The target, nitrogen fixation protein NifZ from Rhodospirillales: MRRETVNELAGPPVFRPGQKVVARYRVKNDGTFPGRDIGDVLVLKGDLGYVRDVGTFLQQFYVYAVEWVDRGVVVGMRGKELLRPEETAAAPGGRP

The starting design, a 77-residue minibinder: SSLYRLAPFFAARGYDVVGMPEDATPDRLRLVLEDKRTGRYVALTAEHMAQIRKNPVFPPDAPVFATREEALAYLRQ

Predicted starting complex, target first:
Amino acid sequence: MRRETVNELAGPPVFRPGQKVVARYRVKNDGTFPGRDIGDVLVLKGDLGYVRDVGTFLQQFYVYAVEWVDRGVVVGMRGKELLRPEETAAAPGGRP
Amino acid sequence: SSLYRLAPFFAARGYDVVGMPEDATPDRLRLVLEDKRTGRYVALTAEHMAQIRKNPVFPPDAPVFATREEALAYLRQ
Repeated sequence: MRRETVNELAGPPVFRPGQKVVARYRVKNDGTFPGRDIGDVLVLKGDLGYVRDVGTFLQQFYVYAVEWVDRGVVVGMRGKELLRPEETAAAPGGRP
Repeated sequence: SSLYRLAPFFAARGYDVVGMPEDATPDRLRLVLEDKRTGRYVALTAEHMAQIRKNPVFPPDAPVFATREEALAYLRQ
């Protein structure tokens, strides 16, 4: 929907430094992440991470510096790519 | 573009990514950073970006400008 082009930066960041998060989706390297091949998996769905810092990208959206515990790597993430751990534990049921 | 995957490297050093030329491709990536501490702007050339991708060390010779527009203009040369 084109009506979903809301400026994310109009409000505060959803996640804060020190916060525990879970990866919502698998993330592959498209060639922009150093030290890995194109197509390598950087993050697996369900990985546990911690927000180290919050910045902005091109004045368009927040970028969360997330350290992924089992991978020992810090990857830039969008808020829509993250879950709070309680959201996974609550198993809120499917919504289309 | 997934260039934000590398943004934490800059954020940890006090920079936000605030500009990119319209012709951004994997082999010609160029960025403008804002130094949040000073309010000045750093221009990262394609050569700087290639160096960072190989070895994530902030380039000490990156030129600095008073405005975002000046940094972008430098990158368009």

The site had two parts: a largely hydrophobic sheet face, including target Phe57, Phe61, Val63 and Val74 to Met77, with Glu81 alongside, and a target loop running from Val27 to Ile38. Binder Tyr4, Arg5, Ala7 and Pro8 met the sheet, Val17 and Met20 lay by target Leu58, and binder Ser2, Leu3, Leu6 and Arg53 reached the loop. All structures and effects on binding were computed, not measured. Each trial modified the best design so far, called the parent.

## Trial 1: Ala12→Phe + Arg53→Lys

Binder Ala12, in the first helix, grazed target Asp53, while binder Arg53, in the second, hydrogen-bonded to the backbone of target Gly31. According to the model, the pair likely had no effect on binding, and the parent stayed. Phe12 lay against target Arg52 and Val74, and Lys53 kept the Gly31 bond and added a backbone bond to Gly35. The extra contacts brought no evident net benefit.

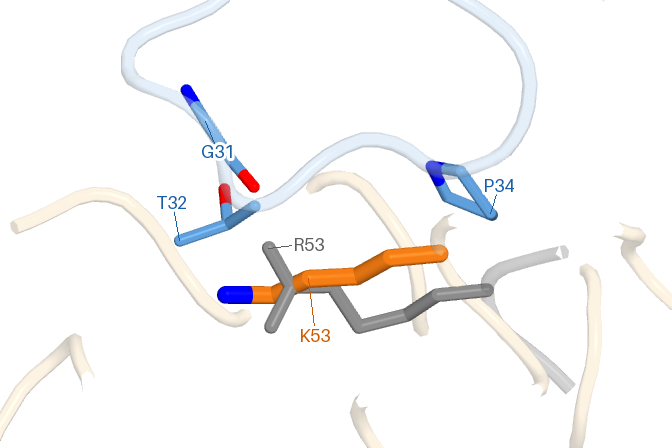
Arg53→Lys near target Gly31, Thr32 and Pro34, with the old side chain gray, the new one orange and target residues blue. These views use one predicted model apiece and draw its polar contacts as dashes; only those that persist from model to model count as bonds in the text.

## Trial 2: Leu6→Ala + Pro8→Lys + Asp16→Asn + Arg53→Lys

In the binder's first helix, Leu6 touched target Pro34, and Pro8 covered target Ala65, Val74 and Gly76. Binder Asp16 brushed target Gly55 and Thr56, and Arg53 bonded to target Gly31. The variant was predicted to hold the target more loosely than the parent. The pose shifted, Lys8 formed a salt bridge with target Glu81, and binder positions 6 and 53 lost steady contact. Lost packing may have outweighed the new bridge.

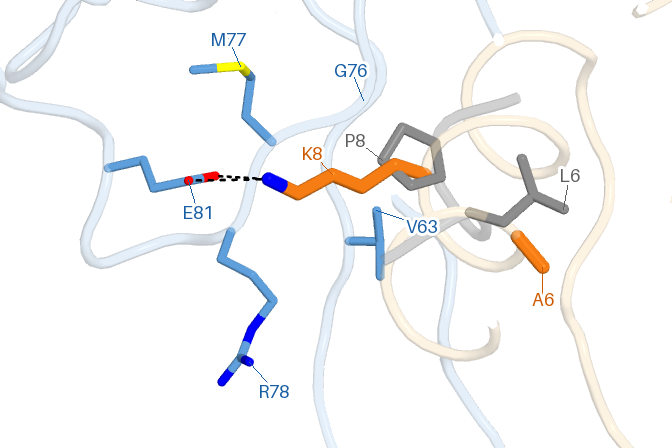
Pro8→Lys + Leu6→Ala near target Gly76, Met77 and Glu81, with the old binder laid onto the new pose.

## Trial 3: Leu3→Phe

Leu3, in the binder's N-terminal loop, rested against target Thr32 and Phe57. In predicted binding, this replacement made the binder far superior to the parent, and it was carried forward. Phe3 kept only the Thr32 contact, binder Arg5 gained target Val75, and binder Ser2 lost its hydrogen bonds. These contacts do not readily explain so large a gain.

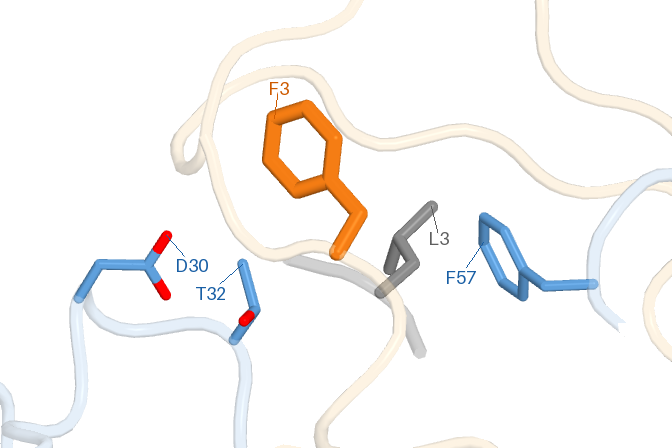
Leu3→Phe with target Asp30, Thr32 and Phe57.

## Trial 4: Tyr4→His + Ala7→Leu

Binder Tyr4 filled a pocket lined by target Phe57, Phe61, Val63, Gly76, Met77 and Arg78, and hydrogen-bonded to Glu81. Binder Ala7 skimmed target Phe57 and Val63. The prediction was that binding would be severely compromised. His4 kept the Glu81 bond but lost Gly76 and both phenylalanines. The smaller ring probably underfilled the pocket, although Leu7 now pressed on Phe57 and Val63.

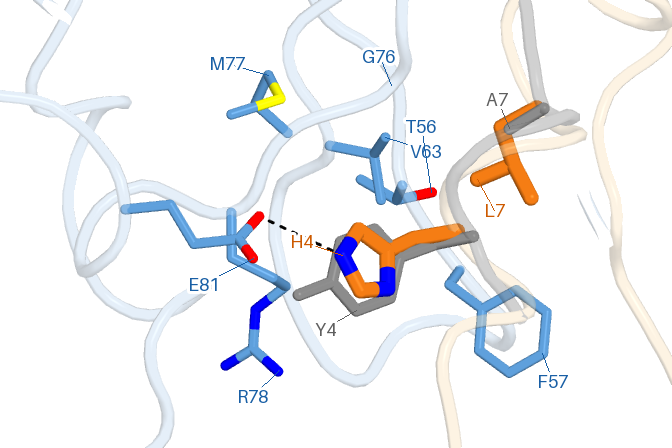
Tyr4→His + Ala7→Leu among target Phe57, Val63 and Glu81.

## Trial 5: Phe9→Trp + Glu34→Arg

Neither binder Phe9, in the first helix, nor Glu34, in the second strand, touched the target steadily. By the model's account, the pair likely enhanced binding, and both replacements joined the parent. The new residues made no steady contact either, so the interface offered no explanation, and neither could be credited alone.

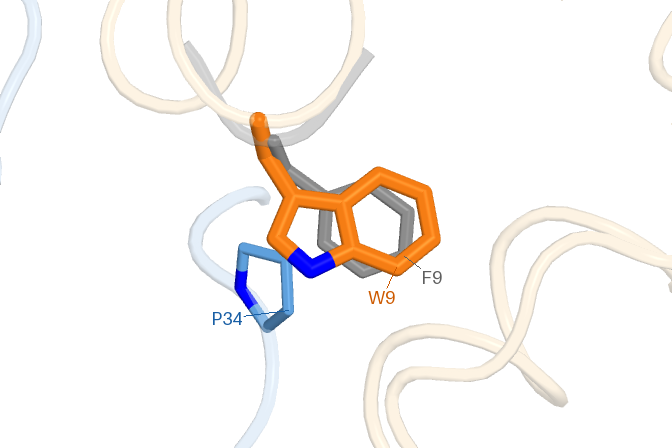
Phe9→Trp with target Pro34.

## Trial 6: Phe3→Ile

Binder Phe3 lay on target Thr32. After the replacement, the modelled hold was looser than the parent's. Ile3 touched target Thr32 and Phe57, as leucine had, while binder Tyr4 lost target Val63. An aliphatic side chain here may seat the N-terminal loop less well.

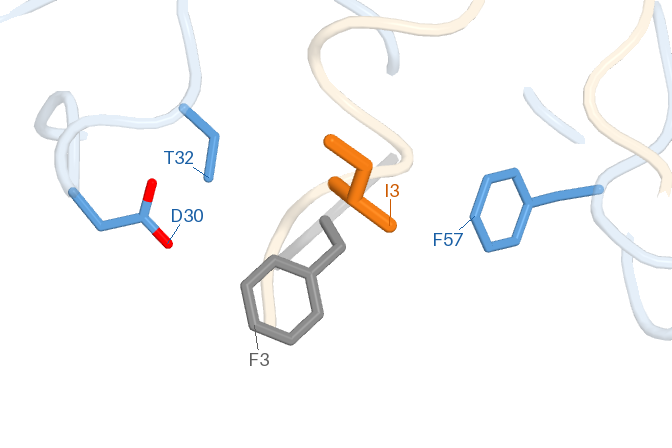
Phe3→Ile beside target Asp30, Thr32 and Phe57.

## Trial 7: Tyr4→Phe + Ile52→Val

Binder Tyr4 bonded to target Glu81 from its pocket, and Ile52, in the binder's second helix, only just reached target Pro34. Computed binding was inferior to the parent's. Phe4 kept the pocket packing but lost Glu81, while Val52 settled on Pro34. The missing hydroxyl was a plausible cause, though this pair could not isolate it.

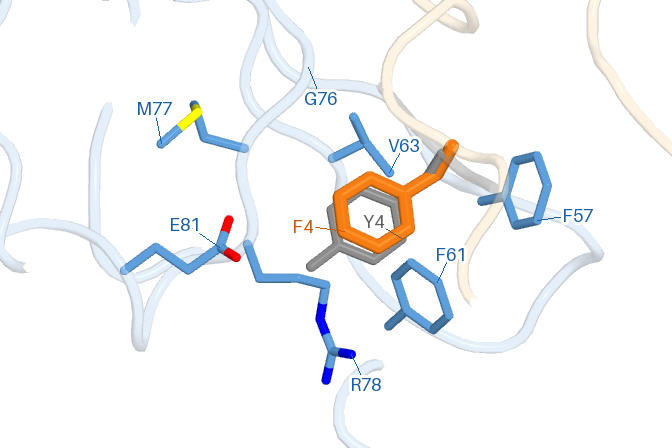
Tyr4→Phe among target Phe57, Phe61 and Glu81.

## Trial 8: Arg5→Gln + Leu6→Ile + Pro26→Met + Arg53→Phe

Binder Arg5 formed a salt bridge with target Glu81 and bonded to Gly76. Binder Leu6, Pro26 and Arg53 met the target loop at Pro34, Asp30 and Gly31, respectively. Binding was expected to suffer with these replacements. Gln5 bonded to the backbone of target Lys28 but gave up the bridge, and Phe53 lost the Gly31 bond. Ile6 and Met26 kept their partners, so the polar losses may have mattered more.

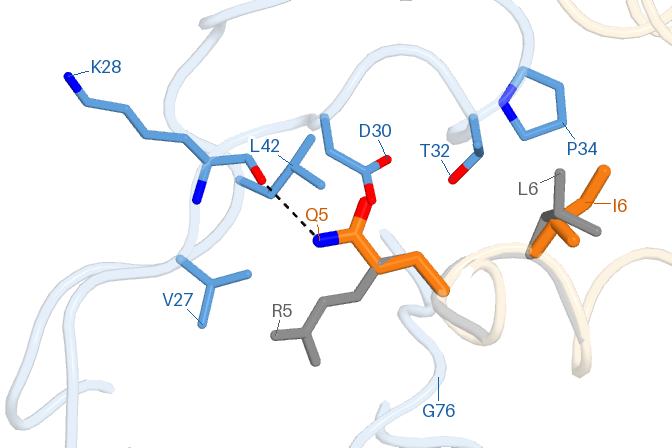
Arg5→Gln + Leu6→Ile near target Lys28, Pro34 and Gly76.

## Trial 9: Leu6→Ile + Arg53→Trp

Binder Leu6 touched target Pro34, while binder Arg53 engaged target Gly31, Thr32 and Gly35. The model indicated that the pair likely diminished binding. Ile6 still met Pro34, but Trp53 retained only the backbone bond to Gly35. An aromatic ring may substitute poorly for arginine against this loop, although both trials that placed one there also carried Ile6.

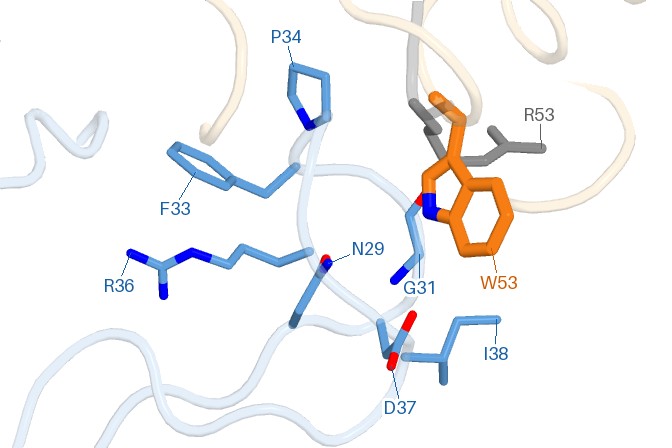
Arg53→Trp near target Gly31, Pro34 and Arg36.

## Trial 10: Tyr4→Phe

Binder Tyr4 offered its ring to the pocket and its hydroxyl to target Glu81. With this replacement alone, the binder was predicted to grip less tightly than the parent. Phe4 stayed in the pocket without the Glu81 bond, and the backbone of binder residues 3 to 5 gained bonds to target Asp30. The hydroxyl's bond to the carboxylate was apparently worth more than those additions.

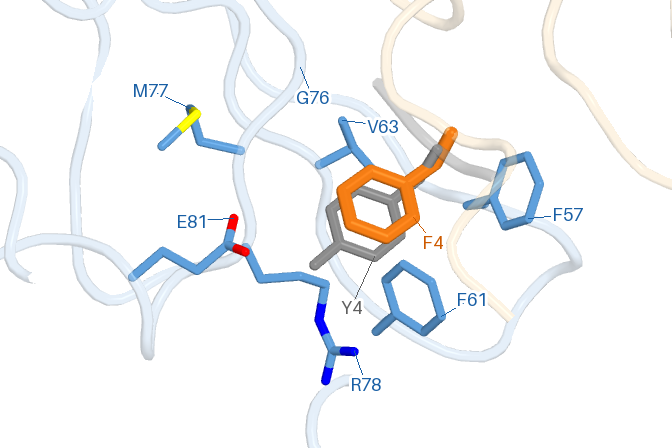
Tyr4→Phe with target Val63, Arg78 and Glu81.

## Trial 11: Leu6→Arg

Binder Leu6 made a hydrophobic contact with target Pro34. In modelled binding, the variant fell below the parent. Arg6 touched target Thr32 and Pro34, and backbone bonds formed to Thr32 and Asp30. However, binder Tyr4 lost its packing against target Glu81, and binder Pro26 left Asp30. The long, charged side chain may have unsettled its surroundings.

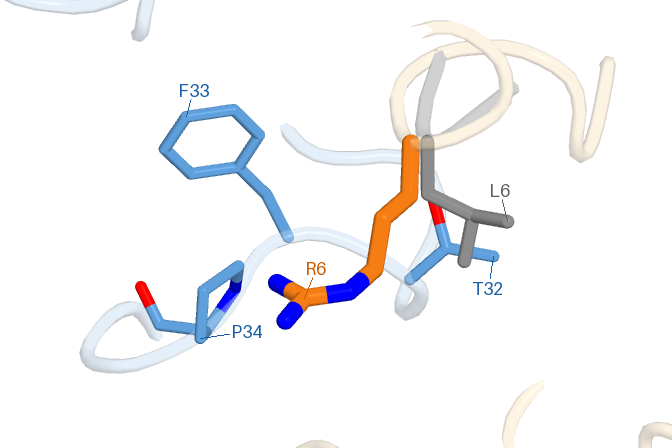
Leu6→Arg beside target Thr32, Phe33 and Pro34.

## Trial 12: Phe3→Tyr + Arg5→Gln

Binder Phe3 rested on target Thr32, and binder Arg5 engaged target Val27, Val75, Gly76 and Glu81. Binding was predicted to be essentially untouched, so the parent was retained. Tyr3 added contact with target Asp30, and Gln5 lost the salt bridge but bonded to the backbones of target Lys28 and Asp30. Gains on the loop may have offset that loss.

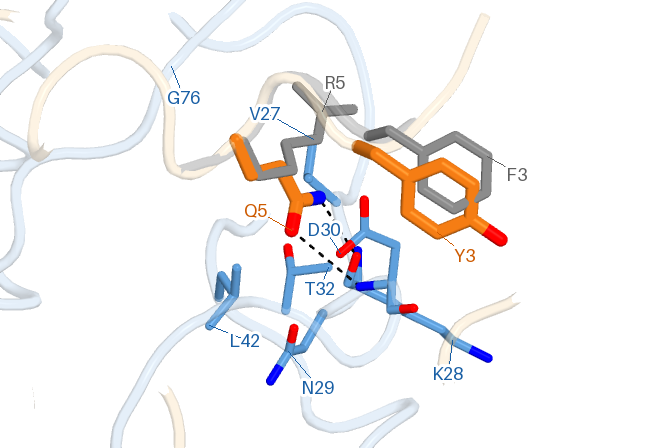
Arg5→Gln + Phe3→Tyr near target Lys28, Asp30 and Thr32.

## Trial 13: Ser2→Ile + Tyr4→Thr

The backbone of binder Ser2 bonded to target Asp30, and binder Tyr4 occupied the pocket. From what the model showed, the pair likely diminished binding greatly. Ile2 reached target Phe57 and Phe61, while Thr4 bonded to target Gly76 but lost Phe61, Met77 and Glu81. Threonine was probably too short to span the pocket.

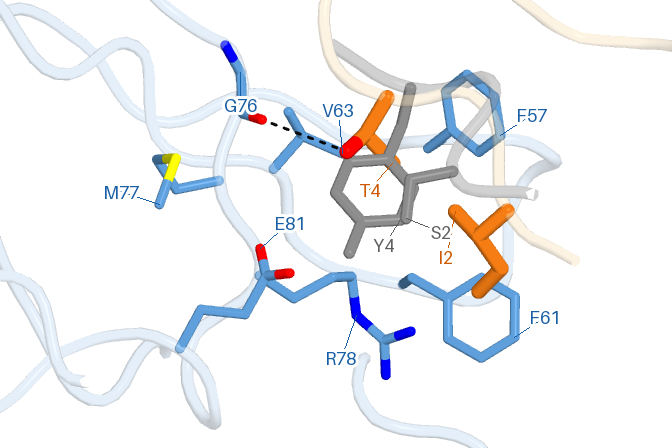
Tyr4→Thr + Ser2→Ile among target Phe57, Phe61 and Gly76.

## Trial 14: Phe3→Lys + Leu6→Ser + Pro26→Arg + Met49→Phe

Binder Phe3, Leu6 and Pro26 touched target Thr32, Pro34 and Asp30, respectively, while Met49, in the binder's second helix, had no steady partner. The variant was predicted to hold on more tightly and became the parent. Ser6 hydrogen-bonded to the side chain and backbone of target Thr32, Phe49 lay against that threonine, and Arg26 reached target Asp30 and Ile38. Binder residues 2 to 5, including Lys3, all bonded to Asp30. A closer fit around the loop probably helped, but no replacement was isolated.

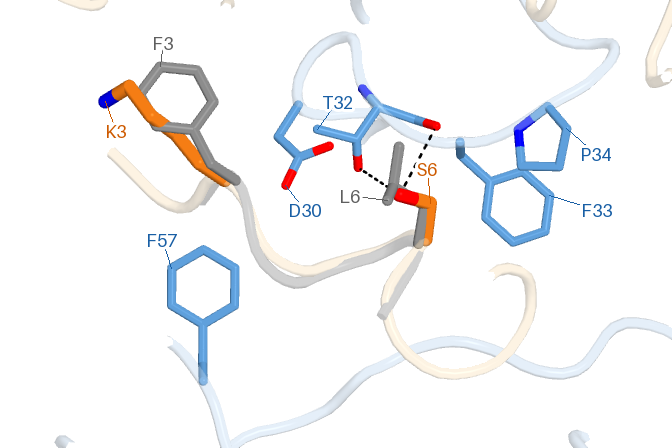
Leu6→Ser + Phe3→Lys with target Asp30, Thr32 and Pro34.

## Trial 15: Tyr4→Leu + Pro8→Glu + Met20→Trp + Phe49→Trp

Binder Tyr4 and Pro8 covered the sheet, while Met20 and Phe49 touched target Leu58 and Thr32, respectively. Predicted binding was far inferior to the parent's. The model could not place the binder reliably, so no new contacts could be read. Removing the pocket ring and putting a charge against hydrophobic residues were both plausible causes.

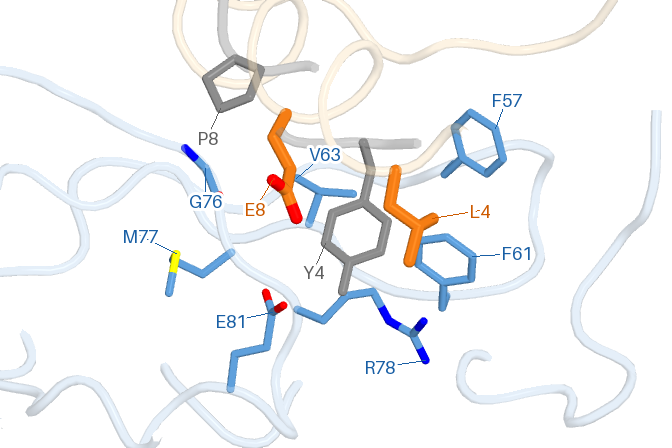
Tyr4→Leu + Pro8→Glu with target Phe57, Val63 and Gly76.

## Trial 16: Tyr4→Arg + Ser6→Leu

Binder Tyr4 sat in the pocket, and binder Ser6 bonded to target Thr32. With both replaced, binding was expected to be badly compromised. No trustworthy arrangement of the complex emerged. Arginine presumably suited the hydrophobic pocket poorly, and leucine could not supply serine's side-chain hydrogen bonds.

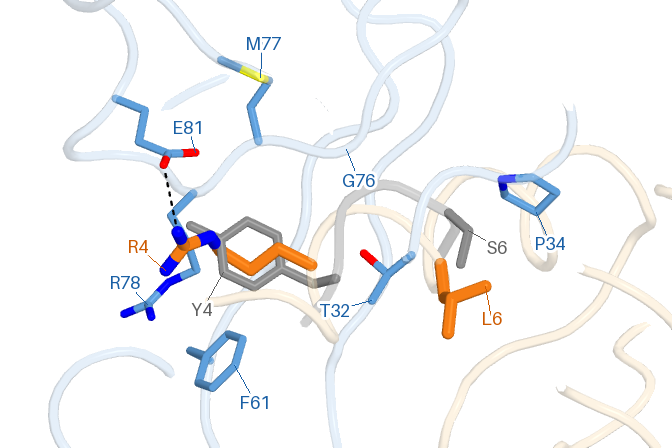
Tyr4→Arg + Ser6→Leu with target Thr32, Phe61 and Glu81.

## Trial 17: Arg5→Gln + Pro8→Thr + Leu29→Phe + Arg53→Lys

Binder Arg5 linked the loop to target Gly76 and Glu81, and binder Pro8 lay on the sheet. Binder Leu29 touched target Thr32, while Arg53 ran along target Gly31 and Gly35 to Ile38. The model suggested sharply diminished binding. Thr8 and Phe29 stayed in contact, but Gln5 bonded only to target Lys28 and Asp30, and Lys53 scarcely reached the loop. Losing both arginines may have loosened both parts of the site.

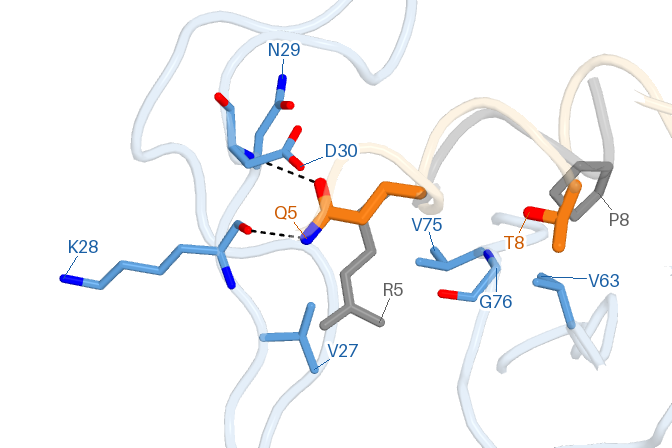
Arg5→Gln + Pro8→Thr near target Lys28, Asp30 and Gly76.

## Trial 18: Tyr4→Trp + Arg5→Lys + Val17→Tyr + Ile52→Leu

Binder Tyr4 and Arg5 both engaged target Gly76 and Glu81, while binder Val17 and Ile52 made backbone bonds to target Leu58 and Gly35, respectively. The computed hold was much looser than the parent's. Trp4 and Lys5 kept Glu81, and Leu52 preserved its contacts, but Trp4 lost Gly76 and Tyr17 lost the Leu58 bond. The bulkier rings may have disturbed the fit against the sheet.

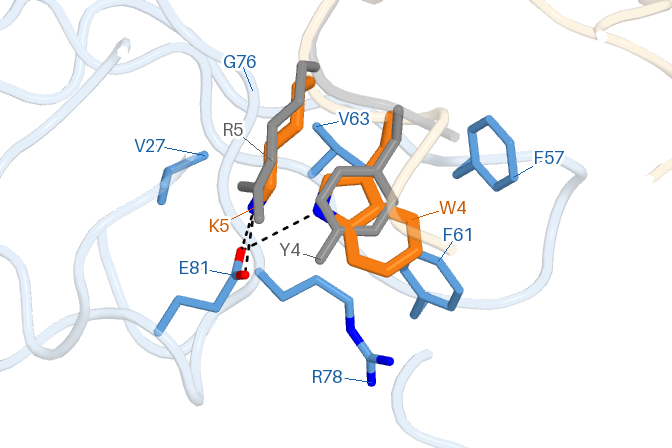
Tyr4→Trp + Arg5→Lys among target Phe57, Gly76 and Glu81.

## The final design and the target's preferences

The best design came from trial 14: SSKYRSAPWFAARGYDVVGMPEDATRDRLRLVLRDKRTGRYVALTAEHFAQIRKNPVFPPDAPVFATREEALAYLRQ

It carried Leu3→Lys + Leu6→Ser + Phe9→Trp + Pro26→Arg + Glu34→Arg + Met49→Phe. It was predicted to bind far better than the starting design, through a confidently modelled interface.

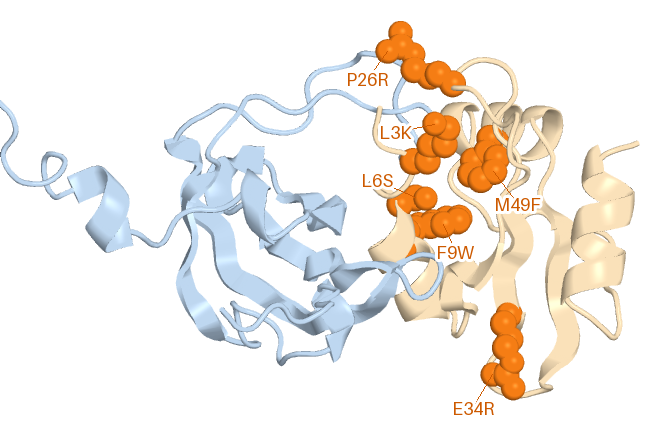
The final complex, with the target pale blue, the binder pale orange and side chains that differ from the start as orange spheres.

On the sheet, the predictions favored tyrosine at binder position 4, with its ring in the hydrophobic pocket and its hydroxyl on target Glu81. Every variant lacking it fared worse, even with phenylalanine as the sole replacement. Binder Arg5, bridging to Glu81, and compact, nonpolar Pro8 and Val17 also appeared worth keeping, though they were changed only in combinations, and Gln5 was tolerated beside Tyr3.

On the loop, the predictions favored a combination of small, hydrogen-bonding Ser6 and aromatic Phe49 at target Thr32, with binder Arg26 and Arg53 reaching target Ile38. Binder position 3 preferred phenylalanine to leucine or isoleucine, yet accepted lysine within that combination. The predictions argued against arginine at position 6 and, less certainly, a charge at 8 or an aromatic ring at 53. Added contacts alone were a poor guide, since new backbone bonds to target Asp30 accompanied both stronger and weaker predicted binding.